# Side-chain substitutions in a minibinder against a PspA/IM30 family protein

A lone histidine stands among the charged and aliphatic side chains of a helical site on the target, a PspA/IM30 family protein from Pseudomonadota. The binder is a three-helix protein of 89 residues. All structures and outcomes described here come from computation, and none has been checked by experiment.

Target sequence: MADTLGARVGRIVAGGAHAIVEALEGVLPDALGRQALREVDQAIDEVRAELGKTIAARHLAAKRLTEQSSRHEELSAQIDLALSQDREDLIRAALEHQLDIEAQVPVLESAVAGAADRQAELESYLSALQATRREMSEDLQSLNATRTTPPPSEPVDLDRGAKLSELDKLARRHRVEERLAALLDRANQAG

Starting binder: SHPKFRADFDQLFEILYKLRNWLKNLPPTPQVNELLEQVKYLIDFLEGLVAKVKAVEGDDPEVDAETDIEIMRLYIAIDAIIGQIEGIL

Backbone model:
Amino acid sequence: MADTLGARVGRIVAGGAHAIVEALEGVLPDALGRQALREVDQAIDEVRAELGKTIAARHLAAKRLTEQSSRHEELSAQIDLALSQDREDLIRAALEHQLDIEAQVPVLESAVAGAADRQAELESYLSALQATRREMSEDLQSLNATRTTPPPSEPVDLDRGAKLSELDKLARRHRVEERLAALLDRANQAG
Amino acid sequence: SHPKFRADFDQLFEILYKLRNWLKNLPPTPQVNELLEQVKYLIDFLEGLVAKVKAVEGDDPEVDAETDIEIMRLYIAIDAIIGQIEGIL
């Protein structure tokens, strides 16, 4: 179940198109269309949650890799100093630590690359779901207008798409602010 | 200096600092410590993004588009962190 997110995205994208076709054929059009939109919105929320976790994990892994690389360089300088002082015990300890770092680096590199690949995959899923949602919403609007009255001429507003994108960013910002405020209120009451 | 992003940068720092301070005051379970590390590294990333944007003189549409994407990604990551904290409570 946890490893089927991509399959669910594929079914929802395909299922959304199918739901609109059935709505156009007049079989439970409003209920079927609204249910399909709800399923897409739920999938969008799930993909965004997983994407956020993946982004945070990528940054953590990348920072750990940088810290280990910096520590490895520091140990090299310490080995040079220990060599100048003829301290084999210090050289051995530093080399052992460097070997531990060298064993960890490929694991961290793989984690960064894997998180980056997963992030790109999830961003692709989100883009597909958002496109599907826009198409379904537009088709349902067109279907409802056709079923009630002949539609009036509707002007194409290219600037509307750009403003809707800015509104999406603003809505995300406000959602985060609202969730943080609610979380802090719960903590104060629990505290 | 890109004043178009100043509001988002200020807001992102404010949110991240509040989350960091709040997580520091929770019992230090492995889950809380991991979230605290994630918040600290997001702050480091945001500081780097601000420095990158400040280094660009004038308007650069490629940097602007990249910055917009990274700001959205930061909000998405923060939202996921808040969700994980809600699951602890």

Binder helix 2 lies against the target stretch around that histidine, H59, while helix 1 follows the target's C-terminal region from R173 to A187. Helix 3 contacts both. Each round makes one mutation in the working design, the best-scoring sequence up to that point, and is compared with it.

## Round 1: M72D

Aspartate replaces binder M72, a helix 3 residue resting against target K169 and R172. The variant scores above the starting binder and becomes the working design. D72 forms salt bridges with target R172 and R173, which suggests that a carboxylate suits this basic patch better than neutral methionine does.

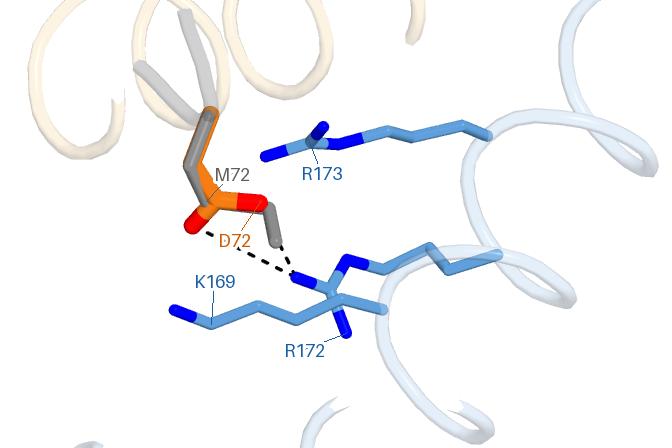
M72D beside target K169, R172 and R173, with the old side chain gray, the new one orange and target residues blue. Each close-up shows one of several predicted models, with close polar atoms joined by dashes; the text follows the consensus of the predictions, so the two can differ.

## Round 2: W22I

On helix 1, binder W22 lies against target L183, L184 and A187 and is changed to isoleucine. The modelled interaction gets stronger, and the mutation is kept. I22 still meets L183 and L184, while binder L89 now reaches A187. A compact aliphatic side chain may fit this hydrophobic surface more easily than the broad indole.

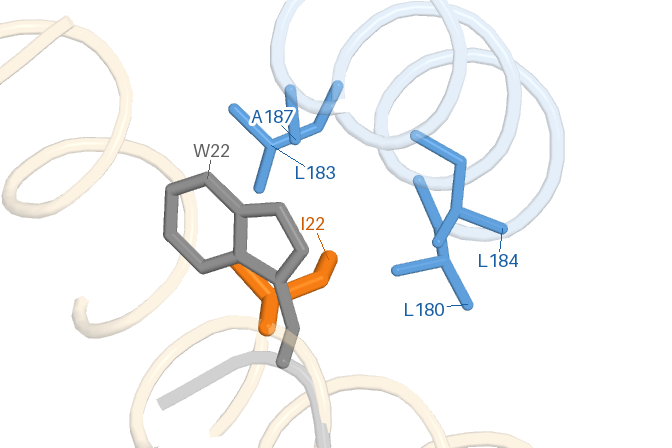
W22I with target L180, L183, L184 and A187.

## Round 3: L42Y

Binder L42, which contacts target H59 from helix 2, becomes tyrosine. This variant scores far below the working design, so leucine stays. Y42 meets target I55 instead, and neighbouring binder Y41 loses its contacts with target L60 and E67. The longer, polar ring probably cannot fit the leucine's space without disturbing its surroundings.

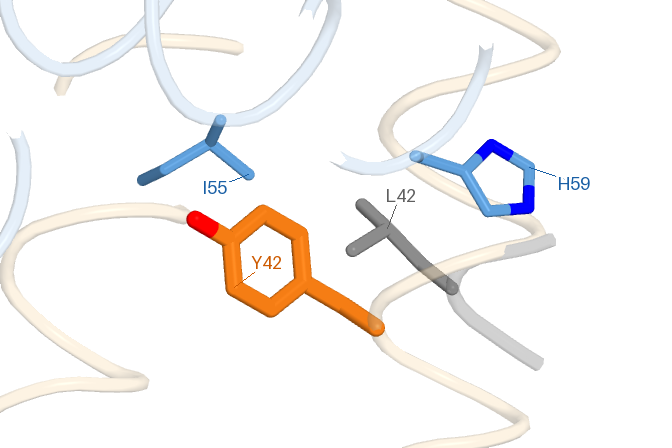
L42Y with target I55 and H59.

## Round 4: Q84D

Binder Q84, on helix 3, leans against target K53 and is mutated to aspartate. The result falls far below the working design and is set aside. No reliable bound arrangement emerges, so contacts cannot explain the drop. Aspartate's short reach or low helix propensity could contribute.

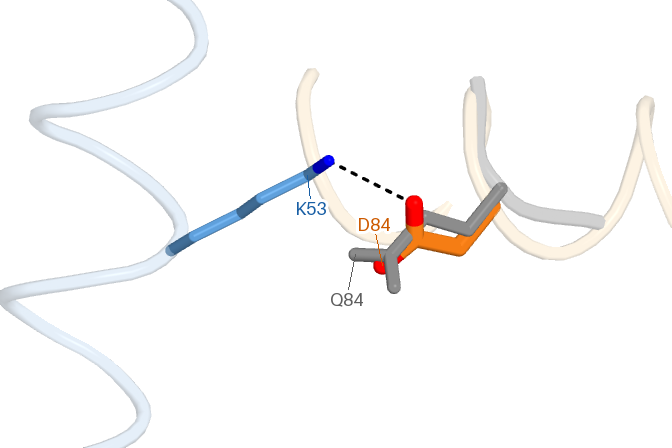
Q84D with target K53.

## Round 5: Q84W

Tryptophan is next placed at binder position 84, where glutamine touches target K53. The modelled interaction gets much weaker, and Q84 remains. W84 lies against target A36 and E39, outside the original site, suggesting that the bulky ring is poorly accommodated beside K53.

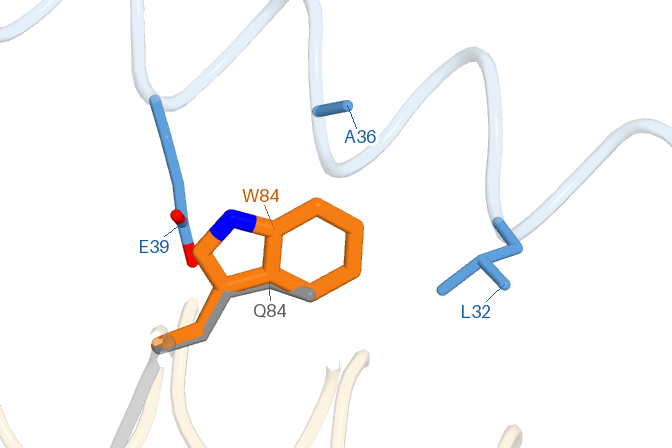
Q84W with target L32, A36 and E39, the old binder superimposed on the new pose.

## Round 6: A80D

Binder A80 sits on helix 3 against target G52 and K53. With aspartate in its place, the variant scores far below the working design and is dropped. The binder shifts, and D80 finds no consistent partner on the target. The close approach at G52 probably leaves room for a methyl group but not for a carboxylate that needs solvation.

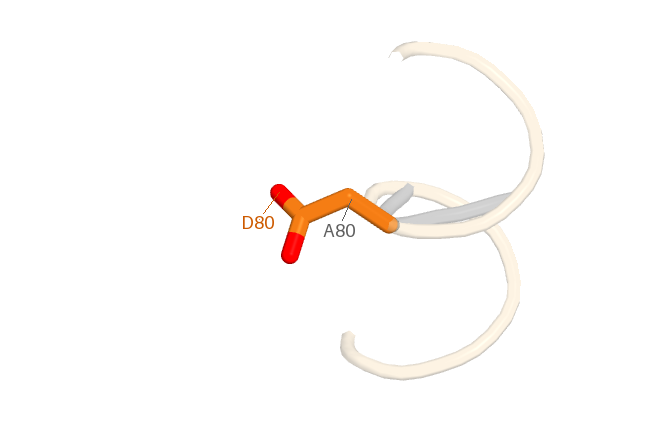
A80D, with the old binder superimposed on the new pose.

## Round 7: G83V

Valine replaces binder G83, a helix 3 residue that only grazes target R179. The modelled interaction gets weaker, so glycine is retained. V83 engages R179 no more closely, and binder Y75 loses contact with target V176. The β-branched side chain may perturb the helix, although the contacts offer little explanation.

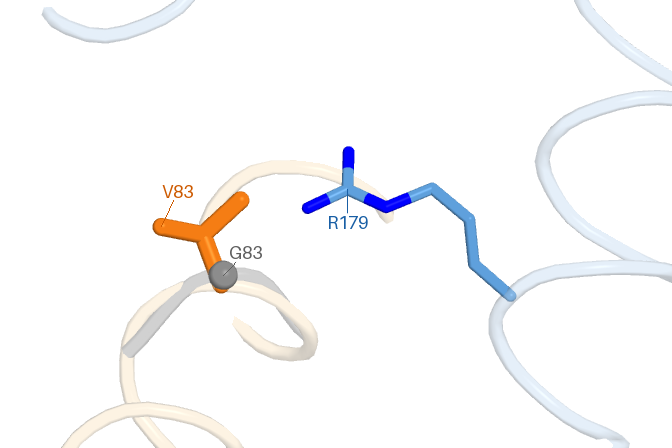
G83V with target R179.

## Round 8: Q84E

Binder Q84, still against target K53, is changed to glutamate. The variant scores about level with the working design and is not adopted. E84 preserves the K53 contact without forming a salt bridge. Taken with aspartate and tryptophan, this suggests that length and shape matter more here than charge.

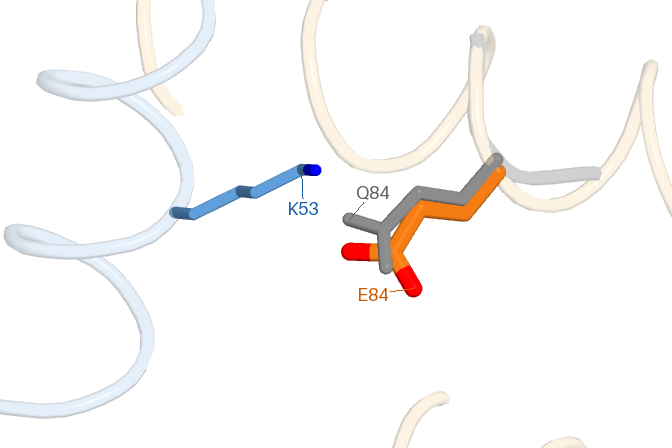
Q84E with target K53.

## Round 9: D8I

On helix 1, binder D8 forms a salt bridge with target R173. Substituting isoleucine leaves the modelled interaction essentially unchanged, and D8 stays. I8 rests against R173, binder K18 gains contact with target L184, and binder D68 loses its salt bridge to target K169. The added nonpolar contact may offset the lost charge pairs.

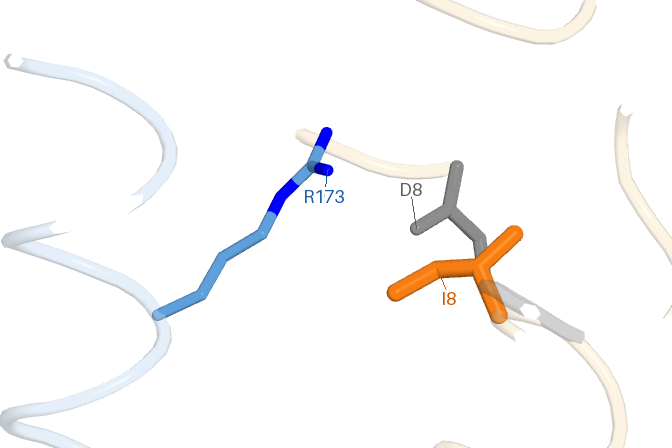
D8I with target R173.

## Round 10: D72E

Binder D72 is lengthened to glutamate. In the current model of the working design, the aspartate only brushes target K169, R172 and R173. The two versions score about the same, and aspartate is kept. E72 makes salt bridges with R172 and R173, but the one between binder D68 and target K169 disappears. Either acid apparently serves this basic patch.

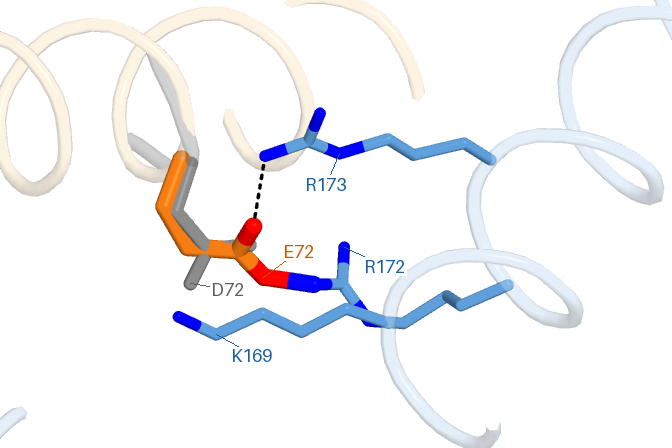
D72E with target K169, R172 and R173.

## Round 11: I82Y

Tyrosine replaces binder I82, which meets target R179 and L180 from helix 3. The modelled interaction holds steady, and the working design is unaltered. Y82 touches target V176, R179, L180 and L183 and hydrogen-bonds to the V176 backbone. Binder I15 and L19, however, lose contact with L180, so the ring seems to gain its contacts at the expense of helix 1.

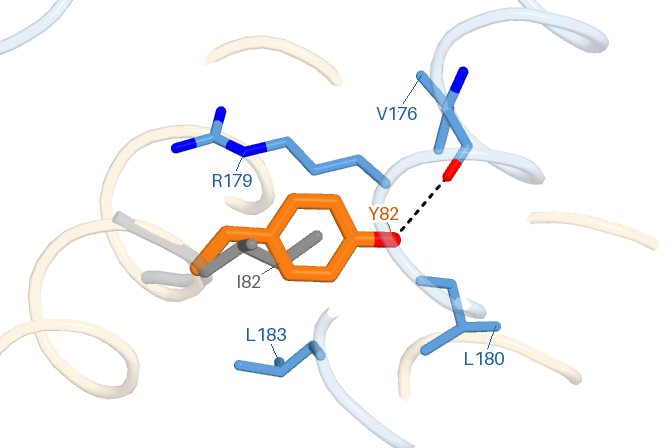
I82Y with target V176, R179, L180 and L183.

## Round 12: F45Y

Binder F45, on helix 2, lies against target H59 and gains a hydroxyl by mutation to tyrosine. The variant scores on a par with the working design, which keeps phenylalanine. Y45 maintains the H59 contact, suggesting that the shared ring matters and the hydroxyl adds little.

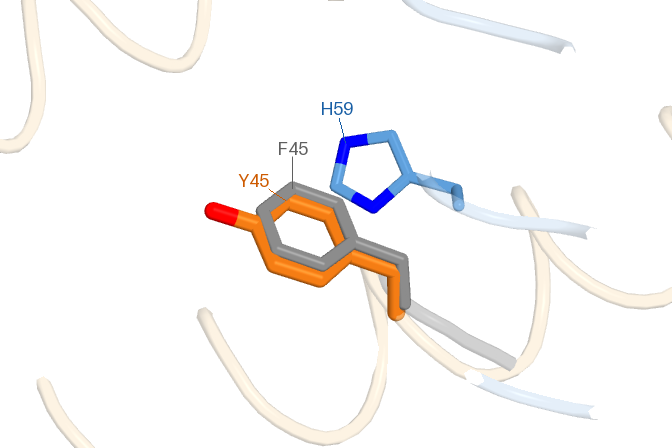
F45Y with target H59.

## Round 13: F45R

Arginine now takes the place of binder F45 beside target H59. The variant scores far below the working design and is discarded. Its placement on the target is too uncertain to assign contacts. Plausibly, a flexible cation replaces the ring poorly on a target stretch already rich in positive charge.

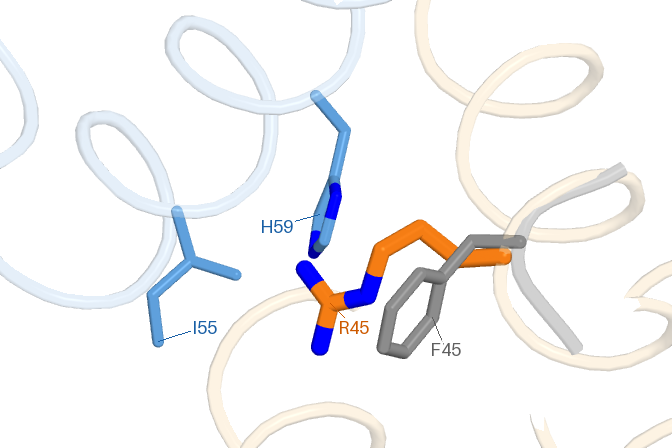
F45R with target I55 and H59, the variant superimposed on the earlier design's pose.

## Round 14: R73L

Binder R73, on helix 3, is changed to leucine. The arginine touches target I55 and forms a salt bridge with target E123, while lying near the like charge of target R58. The modelled interaction gets much weaker, so R73 stays. The binder moves, leaving L73 in glancing contact with target I20, and helix 2 loses contacts with target A56 and H59. The salt bridge may help fix the binder's position.

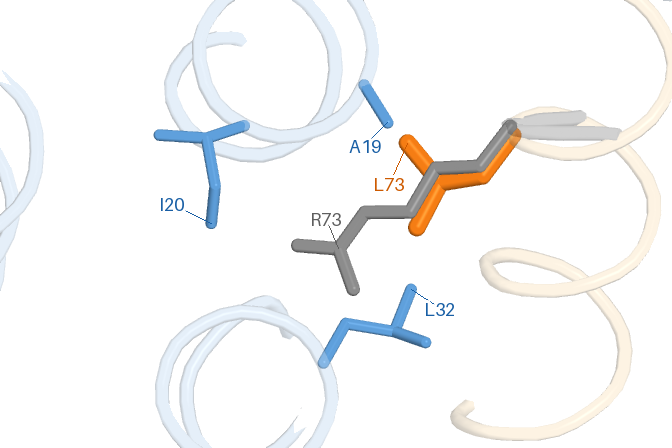
R73L with target A19, I20 and L32, the old binder superimposed on the new pose.

## Round 15: Y41A

Alanine replaces binder Y41, a helix 2 residue that contacts target L60, K63 and E67 and hydrogen-bonds to the last. The variant scores far above the working design and succeeds it. A41 sits against target H59, L60 and K63, and binder E37 gains contact with L60. Removing the ring probably lets the helices settle together, outweighing the lost hydrogen bond.

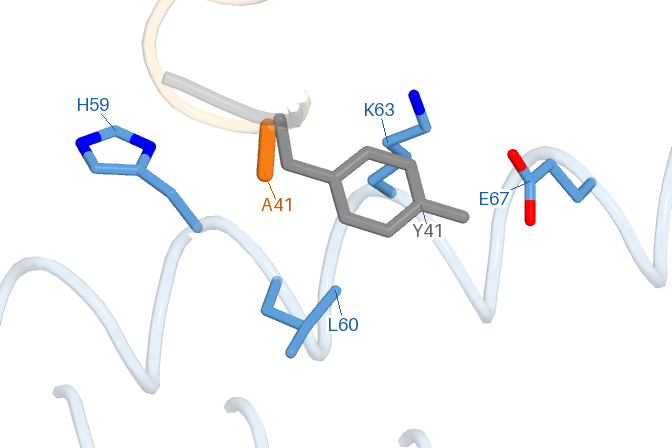
Y41A with target H59, L60, K63 and E67.

## Round 16: Q38L

Binder Q38, which touches target A56 and L60 from helix 2, becomes leucine. There is no appreciable change in the modelled interaction, and glutamine is retained. L38 meets the same residues, so greater hydrophobicity seems to bring little here.

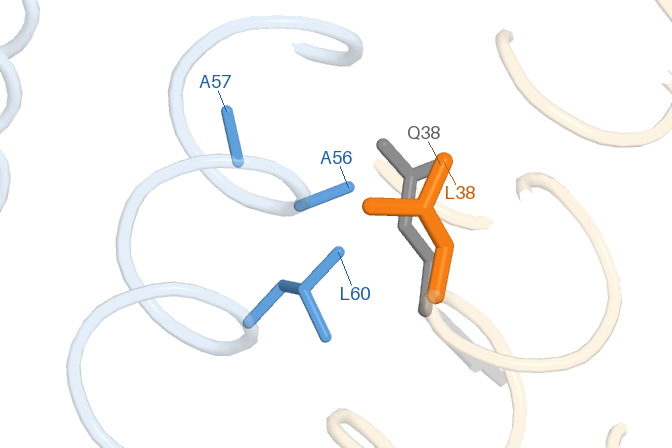
Q38L with target A56, A57 and L60.

## The final design: M72D, W22I and Y41A

The best design of the series carries M72D, W22I and Y41A. It scores far above the starting binder, and its interface is predicted with confidence.

Final binder: SHPKFRADFDQLFEILYKLRNILKNLPPTPQVNELLEQVKALIDFLEGLVAKVKAVEGDDPEVDAETDIEIDRLYIAIDAIIGQIEGIL

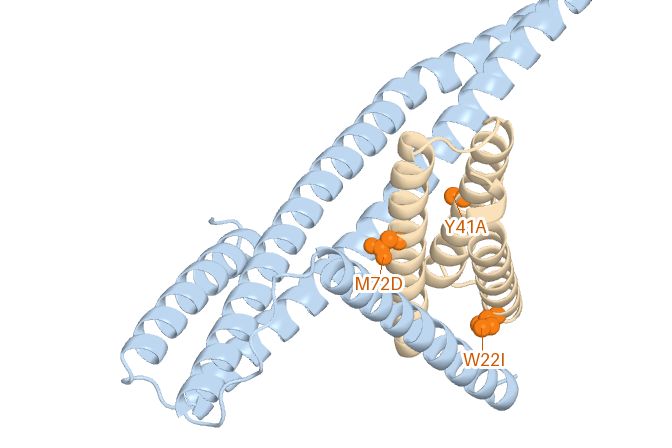
The final complex, with the target pale blue, the binder pale orange and side chains that differ from the start as orange spheres.

## What the predictions favor

Along the target's C-terminal region, the predictions favor an acid at binder position 72, facing target R172, and isoleucine over tryptophan at 22, facing target L183 and L184. Binder I15, L19 and I82 cover target L180, and binder D79 and E86 pair with target R179, although of these only I82 is varied here.

Around target H59, the favored combination is alanine at binder position 41, leucine at 42, and phenylalanine or tyrosine at 45. On helix 3, it is arginine at 73 toward target E123, alanine at 80 against target G52, and glutamine or glutamate at 84 beside target K53.

The predictions disfavor tyrosine at binder positions 41 and 42, arginine at 45, leucine at 73, aspartate at 80, valine at 83, and aspartate or tryptophan at 84. Positions 8, 38 and 82 tolerate the substitutions tried without benefiting. Overall, the models favor complementary charges at 72 and 73 and small side chains where the helices appear to approach most closely.